User: The target is a GIY-YIG domain-containing protein from Halobacteria: MEAHQLTRERVRHVVSEDQSGFYRLGYVLNGRFHTTYVGRSDTCLQRRLLVHVRESWQEAFVARPAENKAEAYRMECLFYHLEQPDLGNKIHPGKPDGVSAECPYCLQEAAIANSSTTTTTITNAD

The starting design is a 67-residue minibinder: MSEEEETEEEELLRKLEQFRNAVKVAKKMLKITGDPSVLDAFKKHLKSKFGDDPAVKIVLKKIDKLR

Backbone model:
Amino acid sequence: MEAHQLTRERVRHVVSEDQSGFYRLGYVLNGRFHTTYVGRSDTCLQRRLLVHVRESWQEAFVARPAENKAEAYRMECLFYHLEQPDLGNKIHPGKPDGVSAECPYCLQEAAIANSSTTTTTITNAD
Amino acid sequence: MSEEEETEEEELLRKLEQFRNAVKVAKKMLKITGDPSVLDAFKKHLKSKFGDDPAVKIVLKKIDKLR
Repeated sequence: MEAHQLTRERVRHVVSEDQSGFYRLGYVLNGRFHTTYVGRSDTCLQRRLLVHVRESWQEAFVARPAENKAEAYRMECLFYHLEQPDLGNKIHPGKPDGVSAECPYCLQEAAIANSSTTTTTITNAD
Repeated sequence: MSEEEETEEEELLRKLEQFRNAVKVAKKMLKITGDPSVLDAFKKHLKSKFGDDPAVKIVLKKIDKLR
């Protein structure tokens, strides 16, 4: 997906109204997009990004429409975990209304941490 | 008057928190490029977008200390 300047004109041209989706905010340096914030909209991705145009310090964005809010949530969660050391997000993405599934990546991280404790013991026995 | 009001102190603290990551990112930009001119471009962006906002002045000063 191509990065765009975080401006009113670009958001309106790139992102449809009335569309759920996820986005990343950040900057471009040496031709690469660097993510500093992740988010989603369950209902209107364009409106959410227009708030960021006014309020956020990031220069650029990447946006991807989603089929539904559950997909948008899953993608937001994925990038929240993938980009962790560099994100300015203060809290994990919240679940959308009517979606009961937990973030699979929190479960995966908890499983890895527990396995690492057990695996460290087993690995040392090797 | 707006429908909801923050105190000036509450607004400043909220904005400073929003910009806290910007200083860390400026450090990373400098580390990646090795070129202080990247900080000048980033400061210009912040100033052009937010003007003379007191929170931004604090952030710009912190970025200057990275040089």

How does it sit on the target?

Advisor: Two binder helices surround target W57, touching it through F19, N21, A22 and V25 on helix 1 and F42, L46 and F50 on helix 2. Binder M29, I32 and T33 meet target L29, while binder H45 and K49 hydrogen-bond to the target's backbone. All structures and binding effects here are computed, not measured.

Each mutant carries replacements in the binder and is compared with the reference, the best design so far.

User: E17 on helix 1 grazes target K90. What happens to affinity when E17->D is introduced?

Advisor: Predicted affinity holds steady, and the reference stays. The shorter aspartate forms a salt bridge with target K90, but such pairs compete with water, which may limit the benefit.

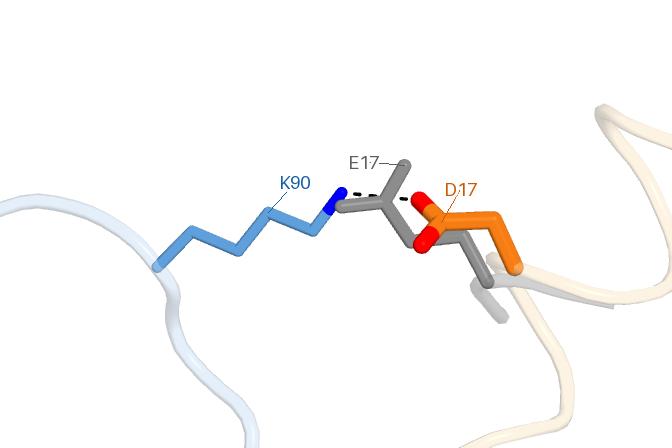
E17->D is shown near target K90, with the old side chain gray, the new one orange and target residues blue. Here and below, any dashes link polar atoms that lie close in one sampled model; the text follows the consensus of the predictions, so the two can differ.

User: N21 on helix 1 touches target W57 and G88, and K49 on helix 2 hydrogen-bonds to the backbone of target V53 and S56. With N21->L/K49->R, is there a gain, a loss or no real change in binding?

Advisor: A predicted loss, so neither is kept. The mutant cannot be placed reliably. Leucine removes a polar amide and arginine changes the hydrogen-bonding geometry, so either could be responsible.

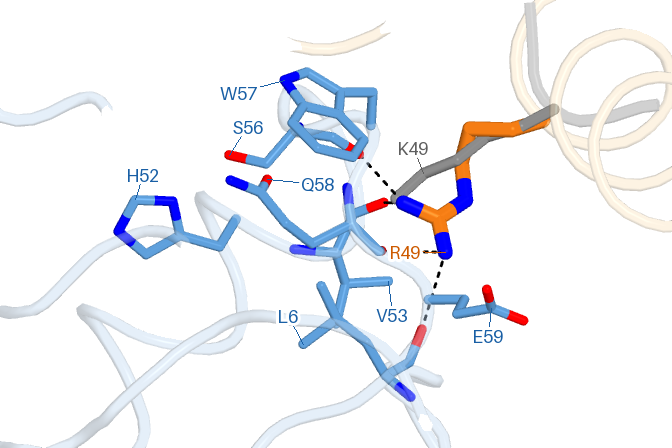
K49->R is shown with target H52, V53, S56 and W57.

User: F19 on helix 1 rests against target W57. Is F19->T likely to strengthen binding?

Advisor: No, it is predicted to weaken it, and F19 stays. No dependable pose emerges. Small, polar threonine probably covers the tryptophan less well, and its branched side chain is less suited to a helix.

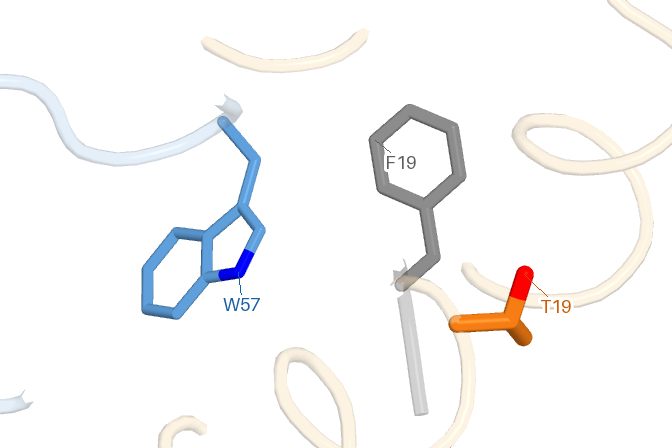
F19->T is shown beside target W57.

User: F42 meets target W57 from helix 2. Is F42->Y expected to enhance or reduce affinity?

Advisor: It is expected to reduce it greatly, so F42 stays. The mutant's placement is uncertain. Tyrosine adds only a hydroxyl, which suggests that this nonpolar spot lacks either room or a hydrogen-bond partner for it.

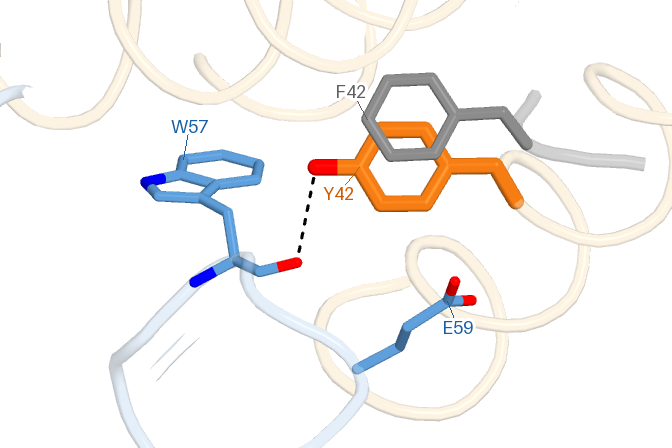
F42->Y is shown with target W57 and E59.

User: I32 on helix 1 lies against target L29. What does I32->L do to affinity?

Advisor: Modelled affinity stays level, and the reference is unchanged. Leucine still meets target L29, so the two similar side chains seem interchangeable here. Elsewhere, the backbone of binder Q18 loses its hydrogen bond to target W57.

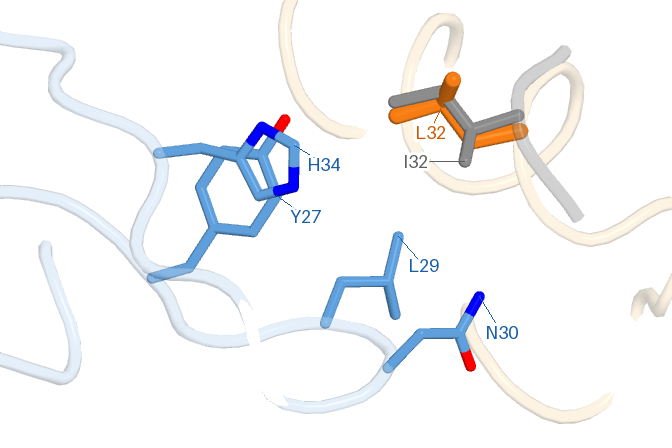
I32->L is shown with target Y27, L29, N30 and H34.

User: H45 on helix 2 hydrogen-bonds to the backbone of target W57 and touches target E59. Say we introduce H45->Y. Gain, loss or no real change?

Advisor: No real change is predicted, so H45 stays. Tyrosine hydrogen-bonds to the backbone of target W57 and Q58 and lies against both, as well as E59. The contacts do not explain why this broader fit brings no gain.

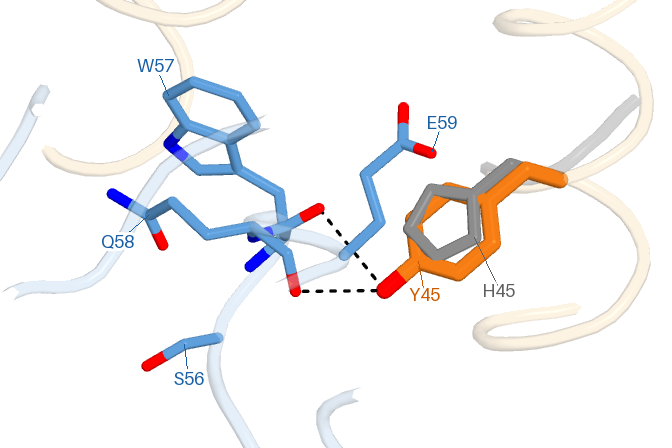
H45->Y is shown with target S56, W57, Q58 and E59.

User: Binder H45 and K49 both hydrogen-bond to the target's backbone, between V53 and W57. Is H45->E/K49->E likely to strengthen binding?

Advisor: No, predicted binding is far weaker, and the pair is dropped. There is no reliable pose. Glutamate cannot donate hydrogen bonds to backbone carbonyls, and target E55 and E59 may repel it, though this mutant cannot separate the two replacements.

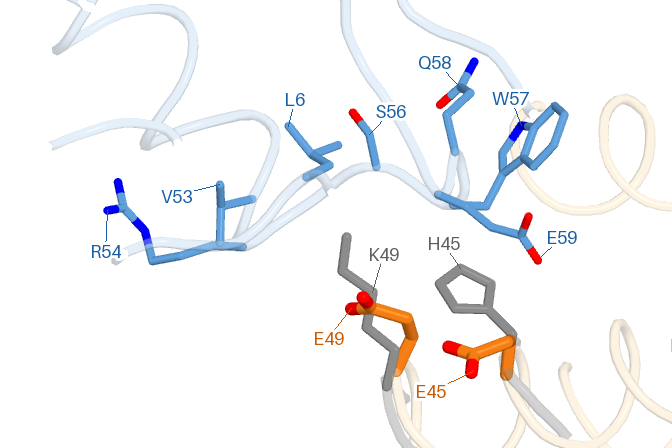
H45->E/K49->E is shown with target V53, S56, W57 and E59.

User: V25 on helix 1 sits against target Y27, T36 and W57. Should V25->A enhance or reduce affinity?

Advisor: It is expected to enhance it, and this mutant becomes the reference. Alanine keeps contact with target Y27 and W57 but leaves T36, and binder N21 comes away from target W57. A smaller side chain may let the helix settle more comfortably against the aromatic rings.

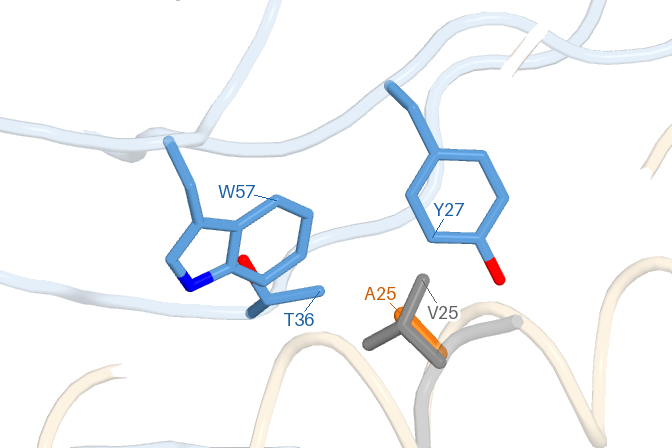
V25->A is shown with target Y27, T36 and W57.

User: In this reference, K24 on helix 1 hydrogen-bonds to the backbone of target P85 and touches target D86. What happens to affinity with K24->R?

Advisor: Computed affinity holds steady, so K24 stays. Arginine bonds to the backbone of target L87 instead and approaches the positive charge of target K90. Exchanging backbone partners near a like charge apparently offers no advantage.

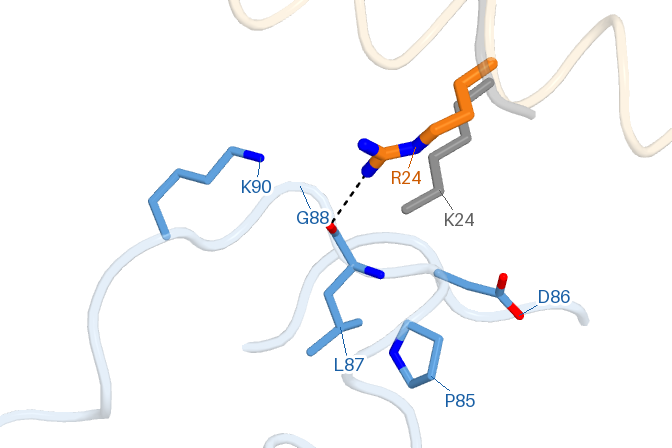
K24->R is shown with target P85, D86, L87 and K90.

User: K28 on helix 1 lies against target D86 and forms a salt bridge with it. Does K28->Y bring a gain, a loss or no real change?

Advisor: A predicted loss, and K28 stays. Tyrosine only brushes target Y27 and H34, while binder N21 regains contact with target W57. These contacts probably fail to make up for the missing charge pair.

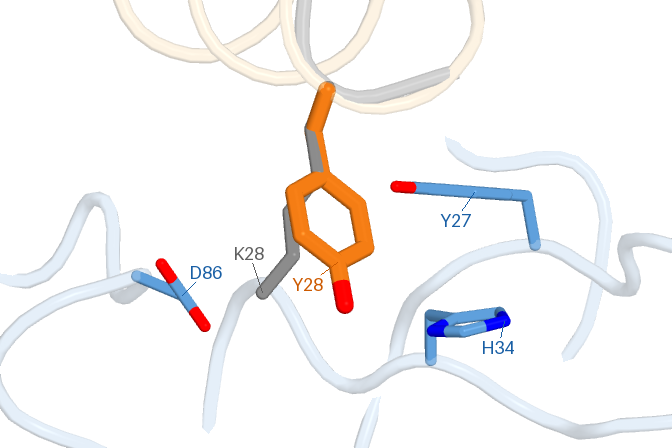
K28->Y is shown with target Y27, H34 and D86.

User: Binder K49 hydrogen-bonds to the backbone of target V53 and S56. Is K49->E alone likely to strengthen binding?

Advisor: No, it is predicted to weaken it sharply, so K49 stays. No trustworthy pose results. Lysine probably suits the carbonyls exposed where a target helix ends, an environment unfavorable to negative charge. This replacement could account for the loss with H45->E/K49->E, although the effect of H45->E remains unknown.

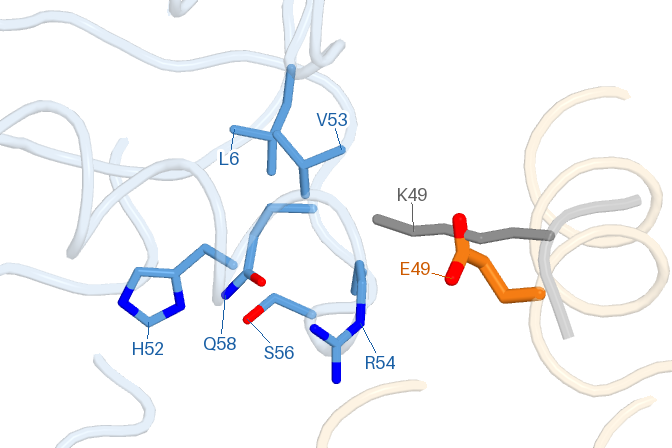
K49->E is shown with target H52, V53, R54 and S56.

User: N21 on helix 1 now touches target G88, and L46 on helix 2 touches target W57. Is N21->D/L46->G expected to enhance or reduce affinity?

Advisor: A large reduction is expected, and neither is kept. Aspartate still meets target G88, but glycine hardly reaches W57. Helix 1 contacts also rearrange: binder A25 trades target W57 for T36, and binder M29 trades target Y27 for H34. Glycine may leave a cavity and loosen helix 2, but the added charge near target D86 could also contribute.

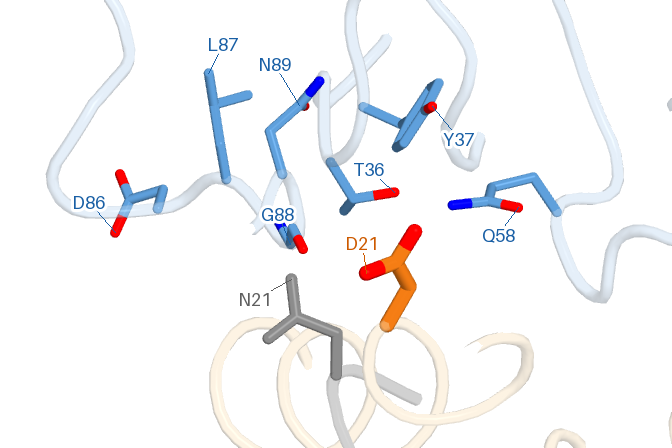
N21->D is shown with target T36, D86, L87 and G88.

User: T33 on helix 1 touches target L29. How does affinity respond to T33->Y?

Advisor: It is predicted to stay about the same, so T33 remains. Tyrosine also touches target L29, and binder N21 returns to target W57. The ring finds no new partner, which may be why its bulk adds little.

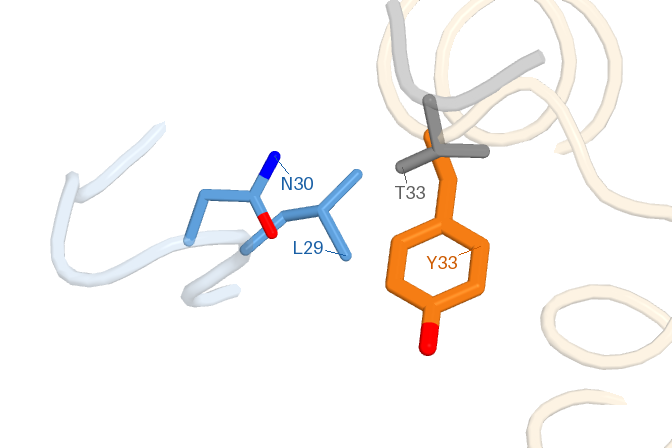
T33->Y is shown with target L29 and N30.

User: In the reference, Q18 on helix 1 hydrogen-bonds to the backbone of target E55. Say we make Q18->N. Gain, loss or no real change?

Advisor: A predicted gain, so Q18->N joins V25->A in the reference. Asparagine gives up that bond and only grazes target W57. However, binder N21 gains a hydrogen bond to target W57, and binder K49 gains one to the backbone of target H52. The shorter side chain may help by letting other residues fit better.

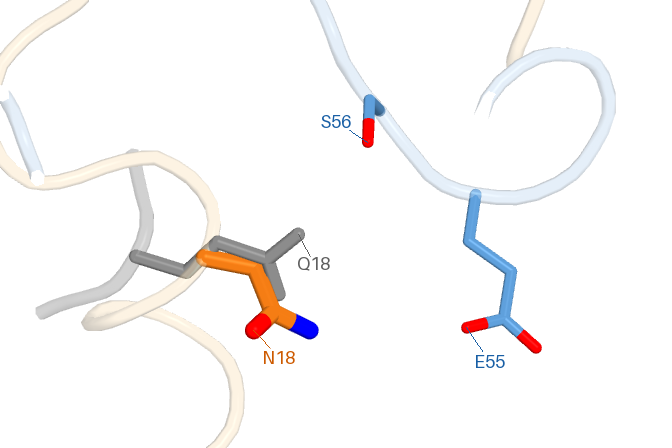
Q18->N is shown with target E55 and S56.

User: On helix 1, E11 has no lasting contact with the target, while I32 rests on target L29. Is E11->R/I32->E likely to strengthen binding?

Advisor: Yes, stronger binding is predicted, and both enter the reference. Binder R11 lies against target E55 and forms a salt bridge with it, while binder E32 still touches target L29.

The pose shifts, adding salt bridges from binder E6 to target R48 and from binder R14 to target E55, though R14 also nears the like charge of target R48. Binder E17 loses a salt bridge to target K90, binder F19 leaves target W57, and binder N21 loses a hydrogen bond to the backbone of target T36. Better charge pairing plausibly outweighs these losses, but neither replacement can be credited alone.

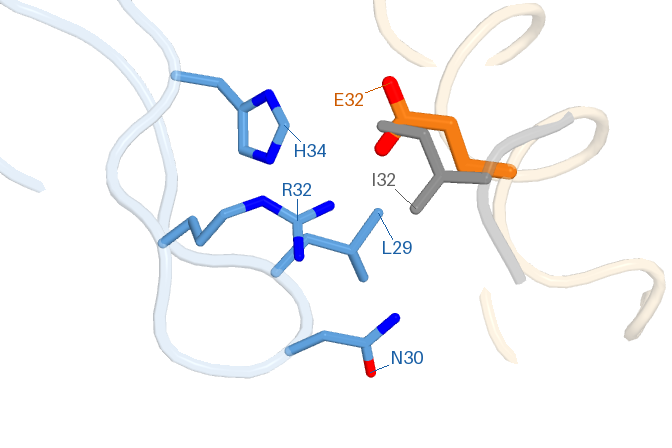
I32->E is shown with target L29, N30, R32 and H34.

User: Binder K24 hydrogen-bonds to the backbone of target P85. Binder H45 does so with target W57 and also touches target E59. Is K24->T/H45->K expected to enhance or reduce affinity?

Advisor: It is expected to do neither, and the reference stands. Threonine makes no stable target contact, while the new lysine forms a salt bridge with target E59. Binder E3 and F19 gain packing against target R48 and W57 respectively, while binder R11 and N18 lose theirs against target E55 and W57. The gains and losses may cancel.

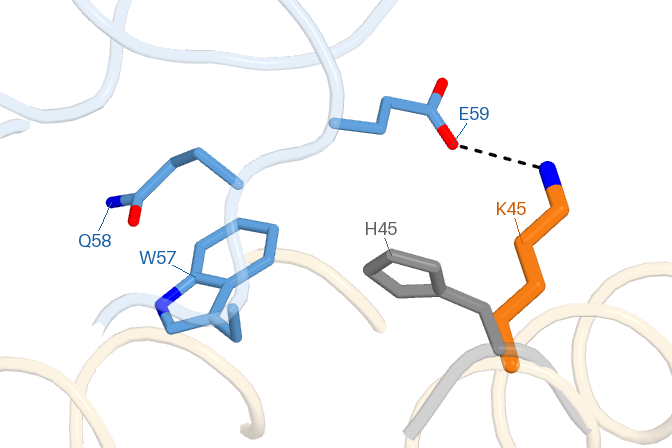
H45->K is shown with target W57, Q58 and E59.

User: Which design comes out best overall?

Advisor: The one carrying E11->R/Q18->N/V25->A/I32->E, which has a confidently modelled interface and is predicted to bind far better than the start.

Its sequence is: MSEEEETEEERLLRKLENFRNAVKAAKKMLKETGDPSVLDAFKKHLKSKFGDDPAVKIVLKKIDKLR

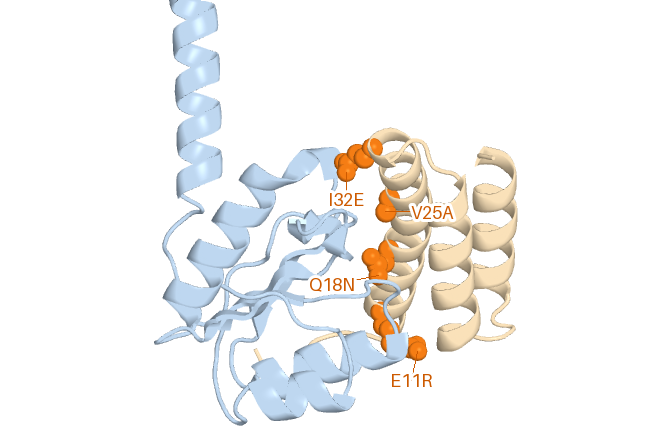
The final complex is shown with the target pale blue, the binder pale orange and side chains that differ from the start as orange spheres.

User: What does this target want from a binder?

Advisor: The predictions favor a close nonpolar fit around target W57, with phenylalanine at binder positions 42 and 50 and small alanines at 22 and 25. Binder F50 and A22 are supported by their contacts alone. Beside them, the short amide of binder N18 hydrogen-bonds to target W57 and Q58 in the final pose.

Around that center, they favor binder K49 for the backbone of target V53 and S56, and binder K28 for target D86. Positive charge facing target E55 also looks useful, although binder R11 is assessed only together with E32. Binder positions 32 and 33, against target L29, tolerate varied side chains, as does position 45.

The predictions argue against an acid at binder position 49, tyrosine at 42 or 28, and threonine at 19 in the starting pose. They also disfavor the pairs N21->L/K49->R and N21->D/L46->G.